Mutations in a minibinder against Tol-pal system-associated acyl-CoA thioesterase

Target, Tol-pal system-associated acyl-CoA thioesterase: MTEYRLPLRVYIEDTDAGGIVYYVNYLKYFERARTELIRALGIDKTAVMDDGSVFVVTSASIDYEAPARLDDQLEAIATVVRSGAAMIEFDQAVMRADEVLARGTVKVALTNGATGRPKRMPKTLRERLTGQR

Starting binder: SKEANEAWKKFLVKLQKEPGVKKVEYIPFTPEQKAKKKNPDIVSSVRAVFDAKEIKRIYEIAEERKKQ

The predicted pose of the binder on its target:
């Protein structure tokens, strides 16, 4: 199972006047975890990024279950649950110790950054996303 | 605490008012989920469904808030 767990701390810039993380920042935490998952696969990061390719979110559904607060130590999690020629579906979560603060499903597509059109992932990336060589 | 519950209420109000959130649904915690929760006054998750183009706009709004 292809998964990445990103430790992070809540900084004041992530919070609102009530001292809790603003809802959009959970999307940012999710994005960082997905980025680090792809990096950890050890694939040619240059081929995904240097050729102008970008991953863009095509859908997101997030269940907010409890607030994160300033100075919390969290874990942002990305798990590959399905992939296709140009898309990846992730299950994601933000945890504080054993407590789930948010969980959701995020779909991304590989696109040409200049045109925005869908682009097929290299075979090696598709294989690594499923845990194959 | 009362302060923590008020902050969560404000969070939910903002989420419900966000034009880029297409759907908001309250889903009661199962007994198993509730047993793992630290704040007993929060009894449901709140599901928000985001549209792809609205995610970009939501990030832009968040960046403007940092400038203020």
């Amino acid at each position: 199972m292809t998964e990445y767990r990103l430790p992070l701390r809540v900084y004041i810039e992530d919070t609102d006047a009530g001292g809790i993380v603003y809802y959009v920042n959970y999307l940012k935490y999710f994005e960082r975890a997905r980025t680090e998952l792809i990096r950890a696969l050890g694939i040619d990061k240059t081929a995904v990024m240097d050729d102008g390719s970008v991953f863009v979110v095509t859908s997101a559904s997030i269940d907010y279950e409890a607030p994160a607060r300033l100075d919390d130590q969290l874990e942002a999690i990305a798990t590959v649950v399905r992939s296709g020629a140009a898309m990846i579906e992730f299950d994601q979560a933000v945890m504080r110790a054993d407590e789930v603060l948010a969980r959701g499903t995020v779909k991304v597509a590989l696109t040409n950054g200049a045109t925005g059109r869908p682009k097929r992932m290299p075979k090696t990336l598709r294989e690594r996303l499923t845990g194959q060589r | 605490s009362k302060e923590a519950n008020e902050a969560w209420k404000k969070f939910l109000v903002k989420l419900q008012k966000e034009p880029g959130v297409k759907k908001v649904e309250y889903i009661p915690f199962t007994p198993e989920q509730k047993a793992k929760k630290k704040n007993p006054d929060i009894v449901s998750s709140v599901r928000a469904v985001f549209d792809a183009k609205e995610i970009k706009r939501i990030y832009e709004i968040a960046e403007e808030r940092k400038k203020q």

All structures and mutation effects were predicted by a computer model, not measured.

1. Phe50Met made the binder less likely to bind, by the model, and the starting design remained the parent. Phe50, on the binder's second strand, had rested against target Tyr23, Leu27, Ala60 and Ile62. Methionine kept the backbone hydrogen bond to Ala60 but packed only against Leu27, suggesting that a thin, flexible chain filled this hydrophobic patch less well than a ring.

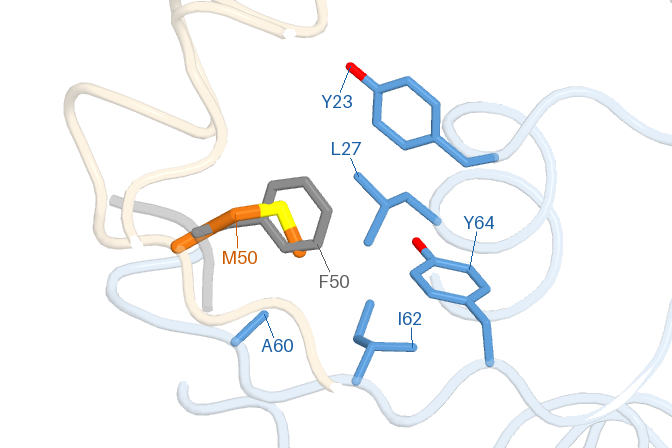
Phe50Met, with the old side chain in gray, the new one in orange, and target Tyr23, Leu27, Ala60, Ile62 and Tyr64 in blue. Each close-up shows one of several predicted models, with close polar atoms joined by dashes; the discussion ignores those that don't recur across predictions.

2. Gln16Met/Lys36Leu/Ser45Phe raised the predicted likelihood of binding and became the parent. On the second strand, Ser45 had touched only target Glu65, whereas phenylalanine also reached Asp63. Binder Lys38 gained a salt bridge to target Asp98, and binder Ile42 met target Ala66. Helical positions 16 and 36 made no lasting contact, so the ring was a plausible cause, though it was not tested alone.

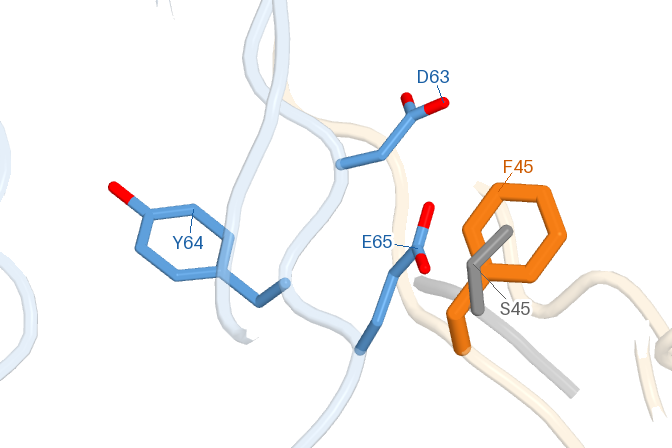
Ser45Phe beside target Asp63, Tyr64 and Glu65.

3. Ala48Leu/Ile58Lys was far less likely to bind, by the model, which could not place it reliably. In the parent, Ala48 paired its backbone with target Ile62, and Ile58, on the third helix, lay against target Tyr23 and Val24. Crowding at the strand or a charge in that nonpolar contact could have been responsible.

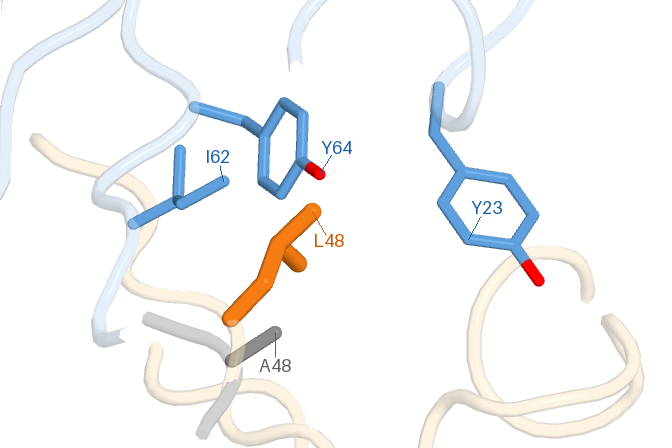
Ala48Leu laid onto the parent's pose, near target Tyr23, Ile62 and Tyr64.

4. With Ser44Asp/Ala48Ser/Ile58Thr, the modelled chance of binding fell sharply, and no dependable complex emerged. Ser44 had made no lasting contact. The other two mutations put hydroxyl groups near target Ile62, Tyr23 and Val24, where burying them may have been costly, but the three effects could not be separated.

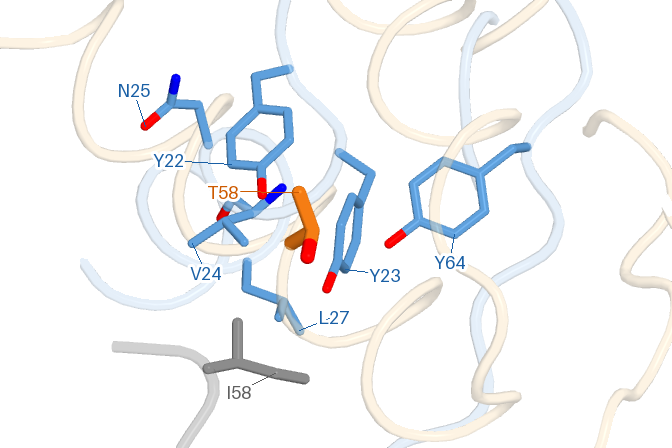
Ile58Thr laid onto the parent's pose, with target residues including Tyr23, Val24 and Leu27.

5. The model rated Phe29Asn much less likely to bind. Phe29, in a binder loop, had leaned on target Glu65, while asparagine made no stable contact. The salt bridges from binder Lys37 and Lys38 to target Glu65 and Asp98 also disappeared, so the ring probably helped position the neighboring part of the binder.

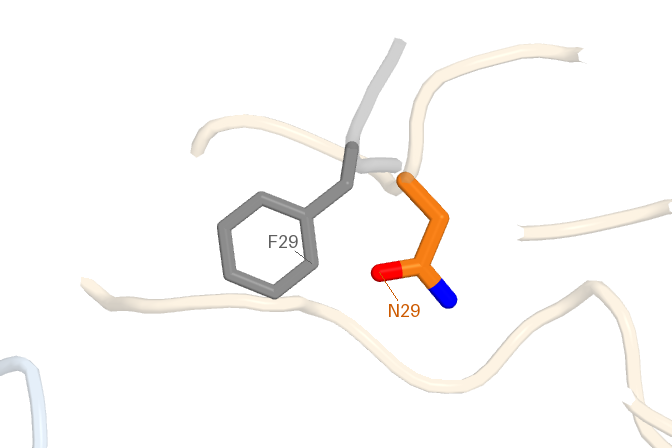
Phe29Asn with the parent laid onto the new pose and no target residue close enough to draw.

6. Phe11Trp/Phe45Asn/Phe50Leu left binding far less likely in the prediction, with the binder's position uncertain. Phe11, on the first helix, had sat among target Ile20, Tyr23, Tyr26 and Tyr64. This mutant enlarged that ring while removing both rings from the second strand, and any of these changes might have spoiled the fit.

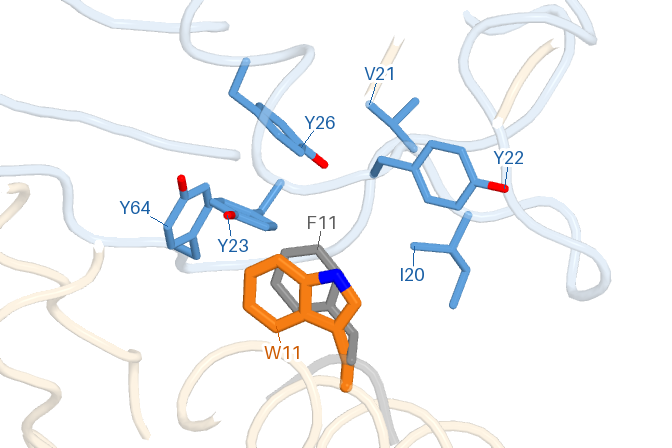
Phe11Trp among target residues including Ile20, Tyr23, Tyr26 and Tyr64.

7. Phe50Gln greatly lowered the computed likelihood of binding. The backbone hydrogen bond to target Ala60 survived, but packing against Tyr23, Leu27 and Ile62 was lost, as were the contacts of binder Arg65 with target Asp16 and Tyr22. Together with the methionine mutant, this suggested that the site favored a broad, nonpolar side chain.

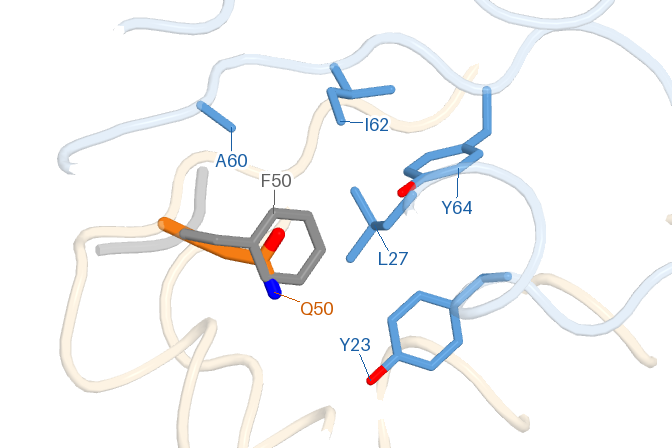
Phe50Gln facing target Tyr23, Leu27, Ala60, Ile62 and Tyr64.

8. Phe29Pro was also far less likely to bind, according to the model, and gave no trustworthy arrangement. Proline removed the aromatic ring that had met target Glu65, and its restricted backbone may additionally have reshaped the loop.

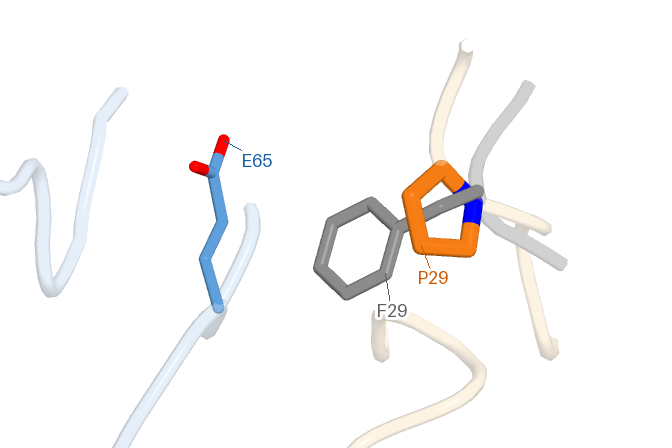
Phe29Pro near target Glu65.

9. For Lys37Glu, the predicted odds of binding dropped steeply, and the complex could not be modelled with confidence. This loop lysine had formed a salt bridge with target Glu65 and a hydrogen bond to the backbone of target Val100. Glutamate could replace neither and was probably repelled by the acidic surroundings.

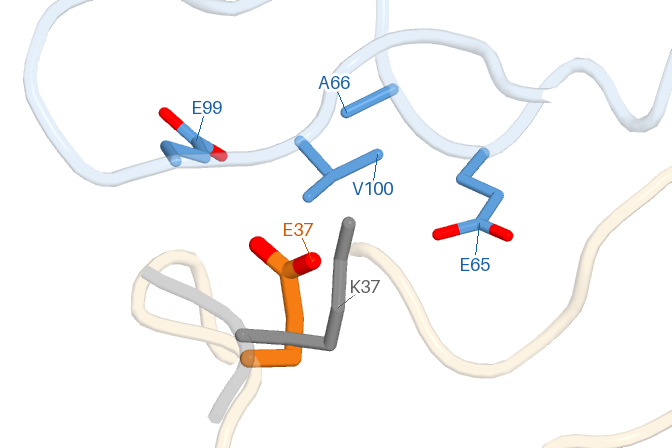
Lys37Glu with target Glu65, Ala66, Glu99 and Val100.

10. Phe29Lys came out of the model as much less likely to bind. The new lysine did form a salt bridge with target Glu65, but binder Lys37 lost its own bridge to that residue, and binder Lys38 lost its bridge to target Asp98. A complementary charge apparently could not replace the ring's support of this region.

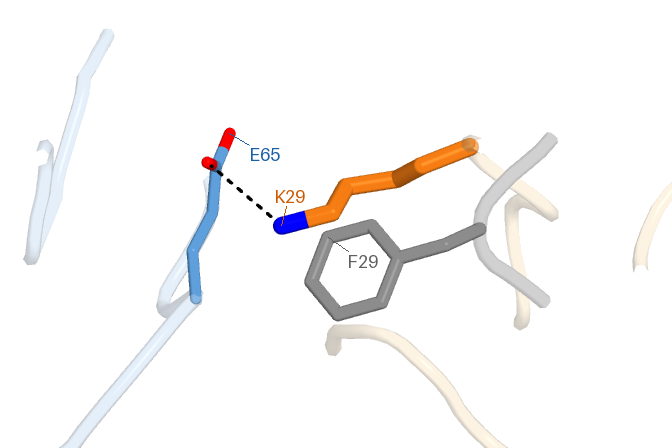
Phe29Lys next to target Glu65.

11. Glu18Arg/Val46Phe/Asp51Leu made binding far less likely, by the model, and yielded no reliable placement. Glu18, on the first helix, had hydrogen-bonded to target Tyr23. On the second strand, Val46 had paired with the backbone of target Tyr64, while Asp51 only grazed target Thr58 and Ser59. Losing the glutamate's bond or crowding the paired strand were both possible causes.

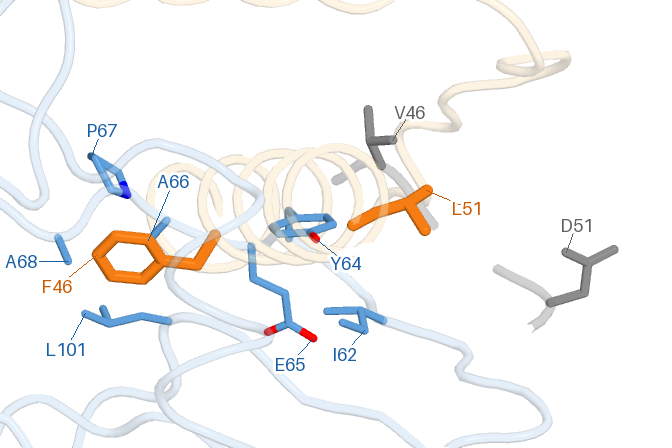
Val46Phe/Asp51Leu laid onto the parent's pose, with target residues including Ile62, Tyr64, Glu65 and Pro67.

12. Lys37Val cut the modelled likelihood of binding severely. Valine, short and uncharged, kept neither link to target Glu65 and Val100, and binder Arg65 lost its salt bridge to target Asp16. Since a neutral residue also fared badly, the lysine seemed to contribute something beyond merely avoiding repulsion.

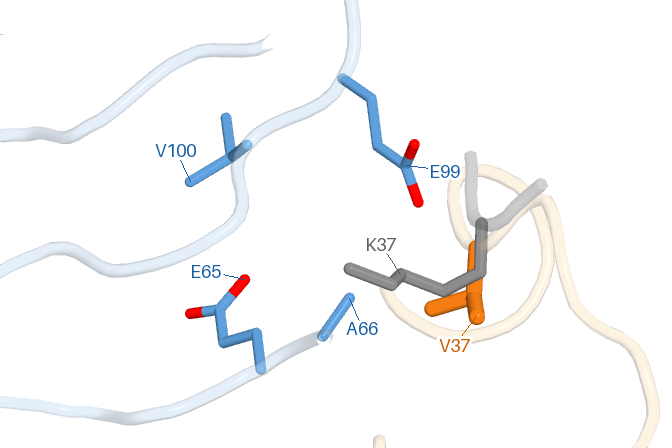
Lys37Val with target Glu65, Ala66, Glu99 and Val100.

13. Leu15Pro/Arg47Glu was predicted to be far less likely to bind, and its position on the target was unresolved. Leu15 had contacted target Tyr23 and Tyr64, and Arg47 had formed a salt bridge with target Asp63. Proline could have distorted the first helix, and glutamate would have set like charges together, but neither was tested separately.

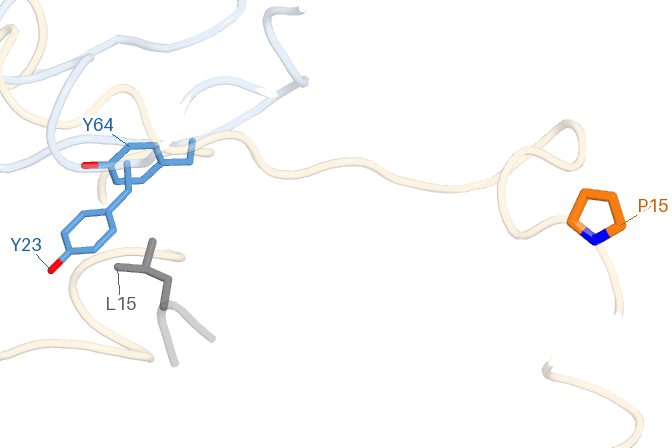
Leu15Pro laid onto the parent's pose, beside target Tyr23 and Tyr64.

14. Met16Gln/Ala48Ile/Ile58Ala was less likely to bind than the parent, by the model. Ile48 kept the backbone bond to target Ile62 and added contact with target Tyr64, which binder Leu15 no longer touched. Ala58 merely brushed target Val24, where isoleucine had covered both Tyr23 and Val24. Position 16 made no lasting contact either way. The lost packing may have outweighed the gain.

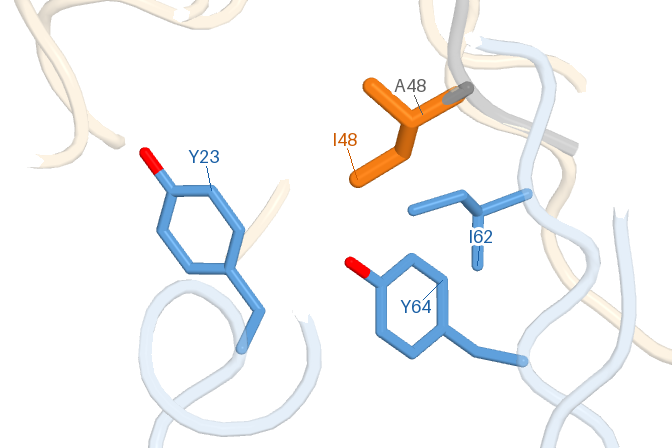
Ala48Ile near target Tyr23, Ile62 and Tyr64.

15. Trp8Arg/Phe45Tyr/Val49Ile reduced the computed chance of binding. Trp8, on the first helix, had spread across target Tyr64, Glu65, Ala66 and Pro67, whereas arginine offered only a hydrogen bond to the Tyr64 backbone. Tyr45 kept the contacts of phenylalanine, but Ile49 loosened against target Ser61, and binder Ala52 lost its backbone bond to target Thr58. Removal of the broad indole ring was a likely, though unisolated, contributor.

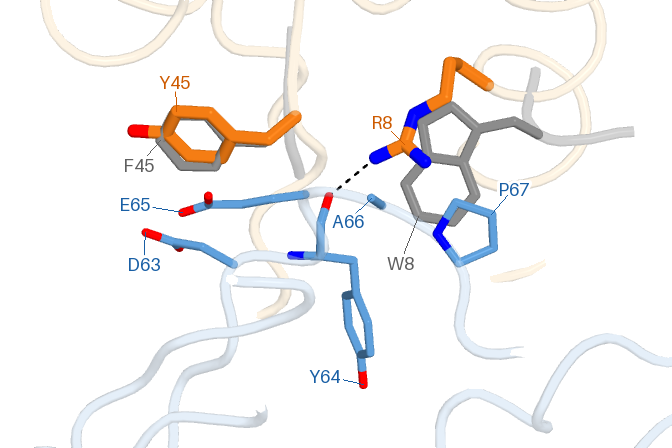
Trp8Arg/Phe45Tyr with the parent laid onto the new pose, along target Asp63 to Pro67.

16. Ala4Glu/Ser44Gly was more likely to bind, by the model, and was carried forward as the parent. Ala4, early in the first helix, had scarcely reached target Arg69; glutamate formed a salt bridge with it and lay against target Pro67. Gly44 only skimmed target Glu65. The new charge pair may have helped, although binder Tyr59 and Arg65 lost contacts and an effect of glycine on the backbone could not be excluded.

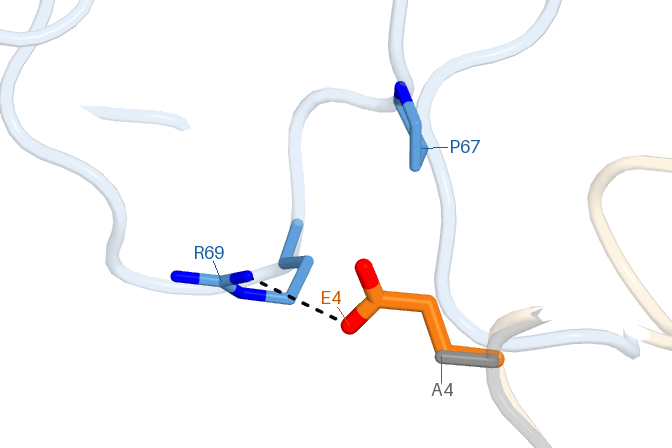
Ala4Glu beside target Pro67 and Arg69.

17. Pro19Glu improved the predicted chance of binding and became the parent. Proline, in the first helix, had made no lasting contact, while glutamate hydrogen-bonded to target Tyr22 and Tyr23 and rested against Tyr22. Along the same helix, Trp8 gained target Ile20 and Lys9 gained target Glu65, but Glu4 lost its contacts with target Pro67 and Arg69. The benefit may have come from both the new bonds and a resettling of the helix without proline.

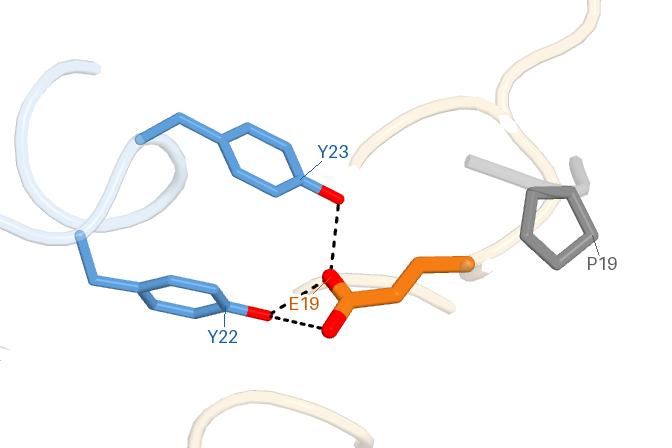
Pro19Glu with target Tyr22 and Tyr23.

18. Phe45Tyr left the binder about as likely to bind, by the model, and the parent was kept. Both rings lay against target Asp63 and Glu65, so the added hydroxyl appeared to contribute little.

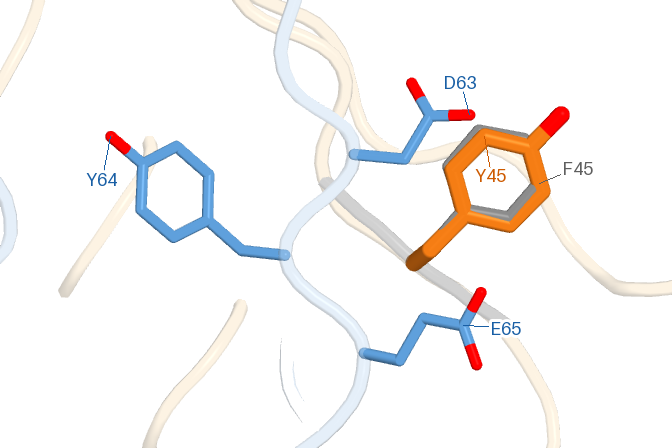
Phe45Tyr beside target Asp63, Tyr64 and Glu65.

The best design was mutant 17, which carried Ala4Glu/Gln16Met/Pro19Glu/Lys36Leu/Ser44Gly/Ser45Phe. The model placed it confidently and rated it far more likely to bind than the starting design.

Final binder: SKEENEAWKKFLVKLMKEEGVKKVEYIPFTPEQKALKKNPDIVGFVRAVFDAKEIKRIYEIAEERKKQ

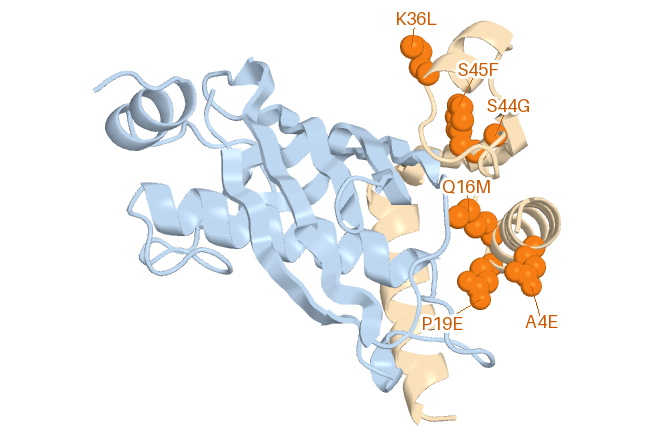
The final complex, with the target in pale blue, the binder in pale orange and side chains that differ from the start as orange spheres.

The predictions favored a binder that paired with the target's exposed strand, through backbone bonds from binder residues 46, 48, 50 and 52 to target Tyr64, Ile62, Ala60 and Thr58. Single mutations gave the clearest side-chain preferences: Phe50 in the hydrophobic patch of target Tyr23, Leu27 and Ile62; Phe29 and a positive Lys37 at target Glu65; and Glu19, rather than proline, at target Tyr22 and Tyr23. Position 45 accepted either phenylalanine or tyrosine.

Combined mutations pointed, less certainly, to a large aromatic at binder position 8, nonpolar side chains at 15 and 58, a small alanine at 48, and Arg47 opposite target Asp63. The predictions disfavored trading the rings at 29 and 50 for flexible or polar side chains, proline at 29, and removing or reversing the charge at 37. They also weighed against a new salt bridge that came at the cost of existing ones.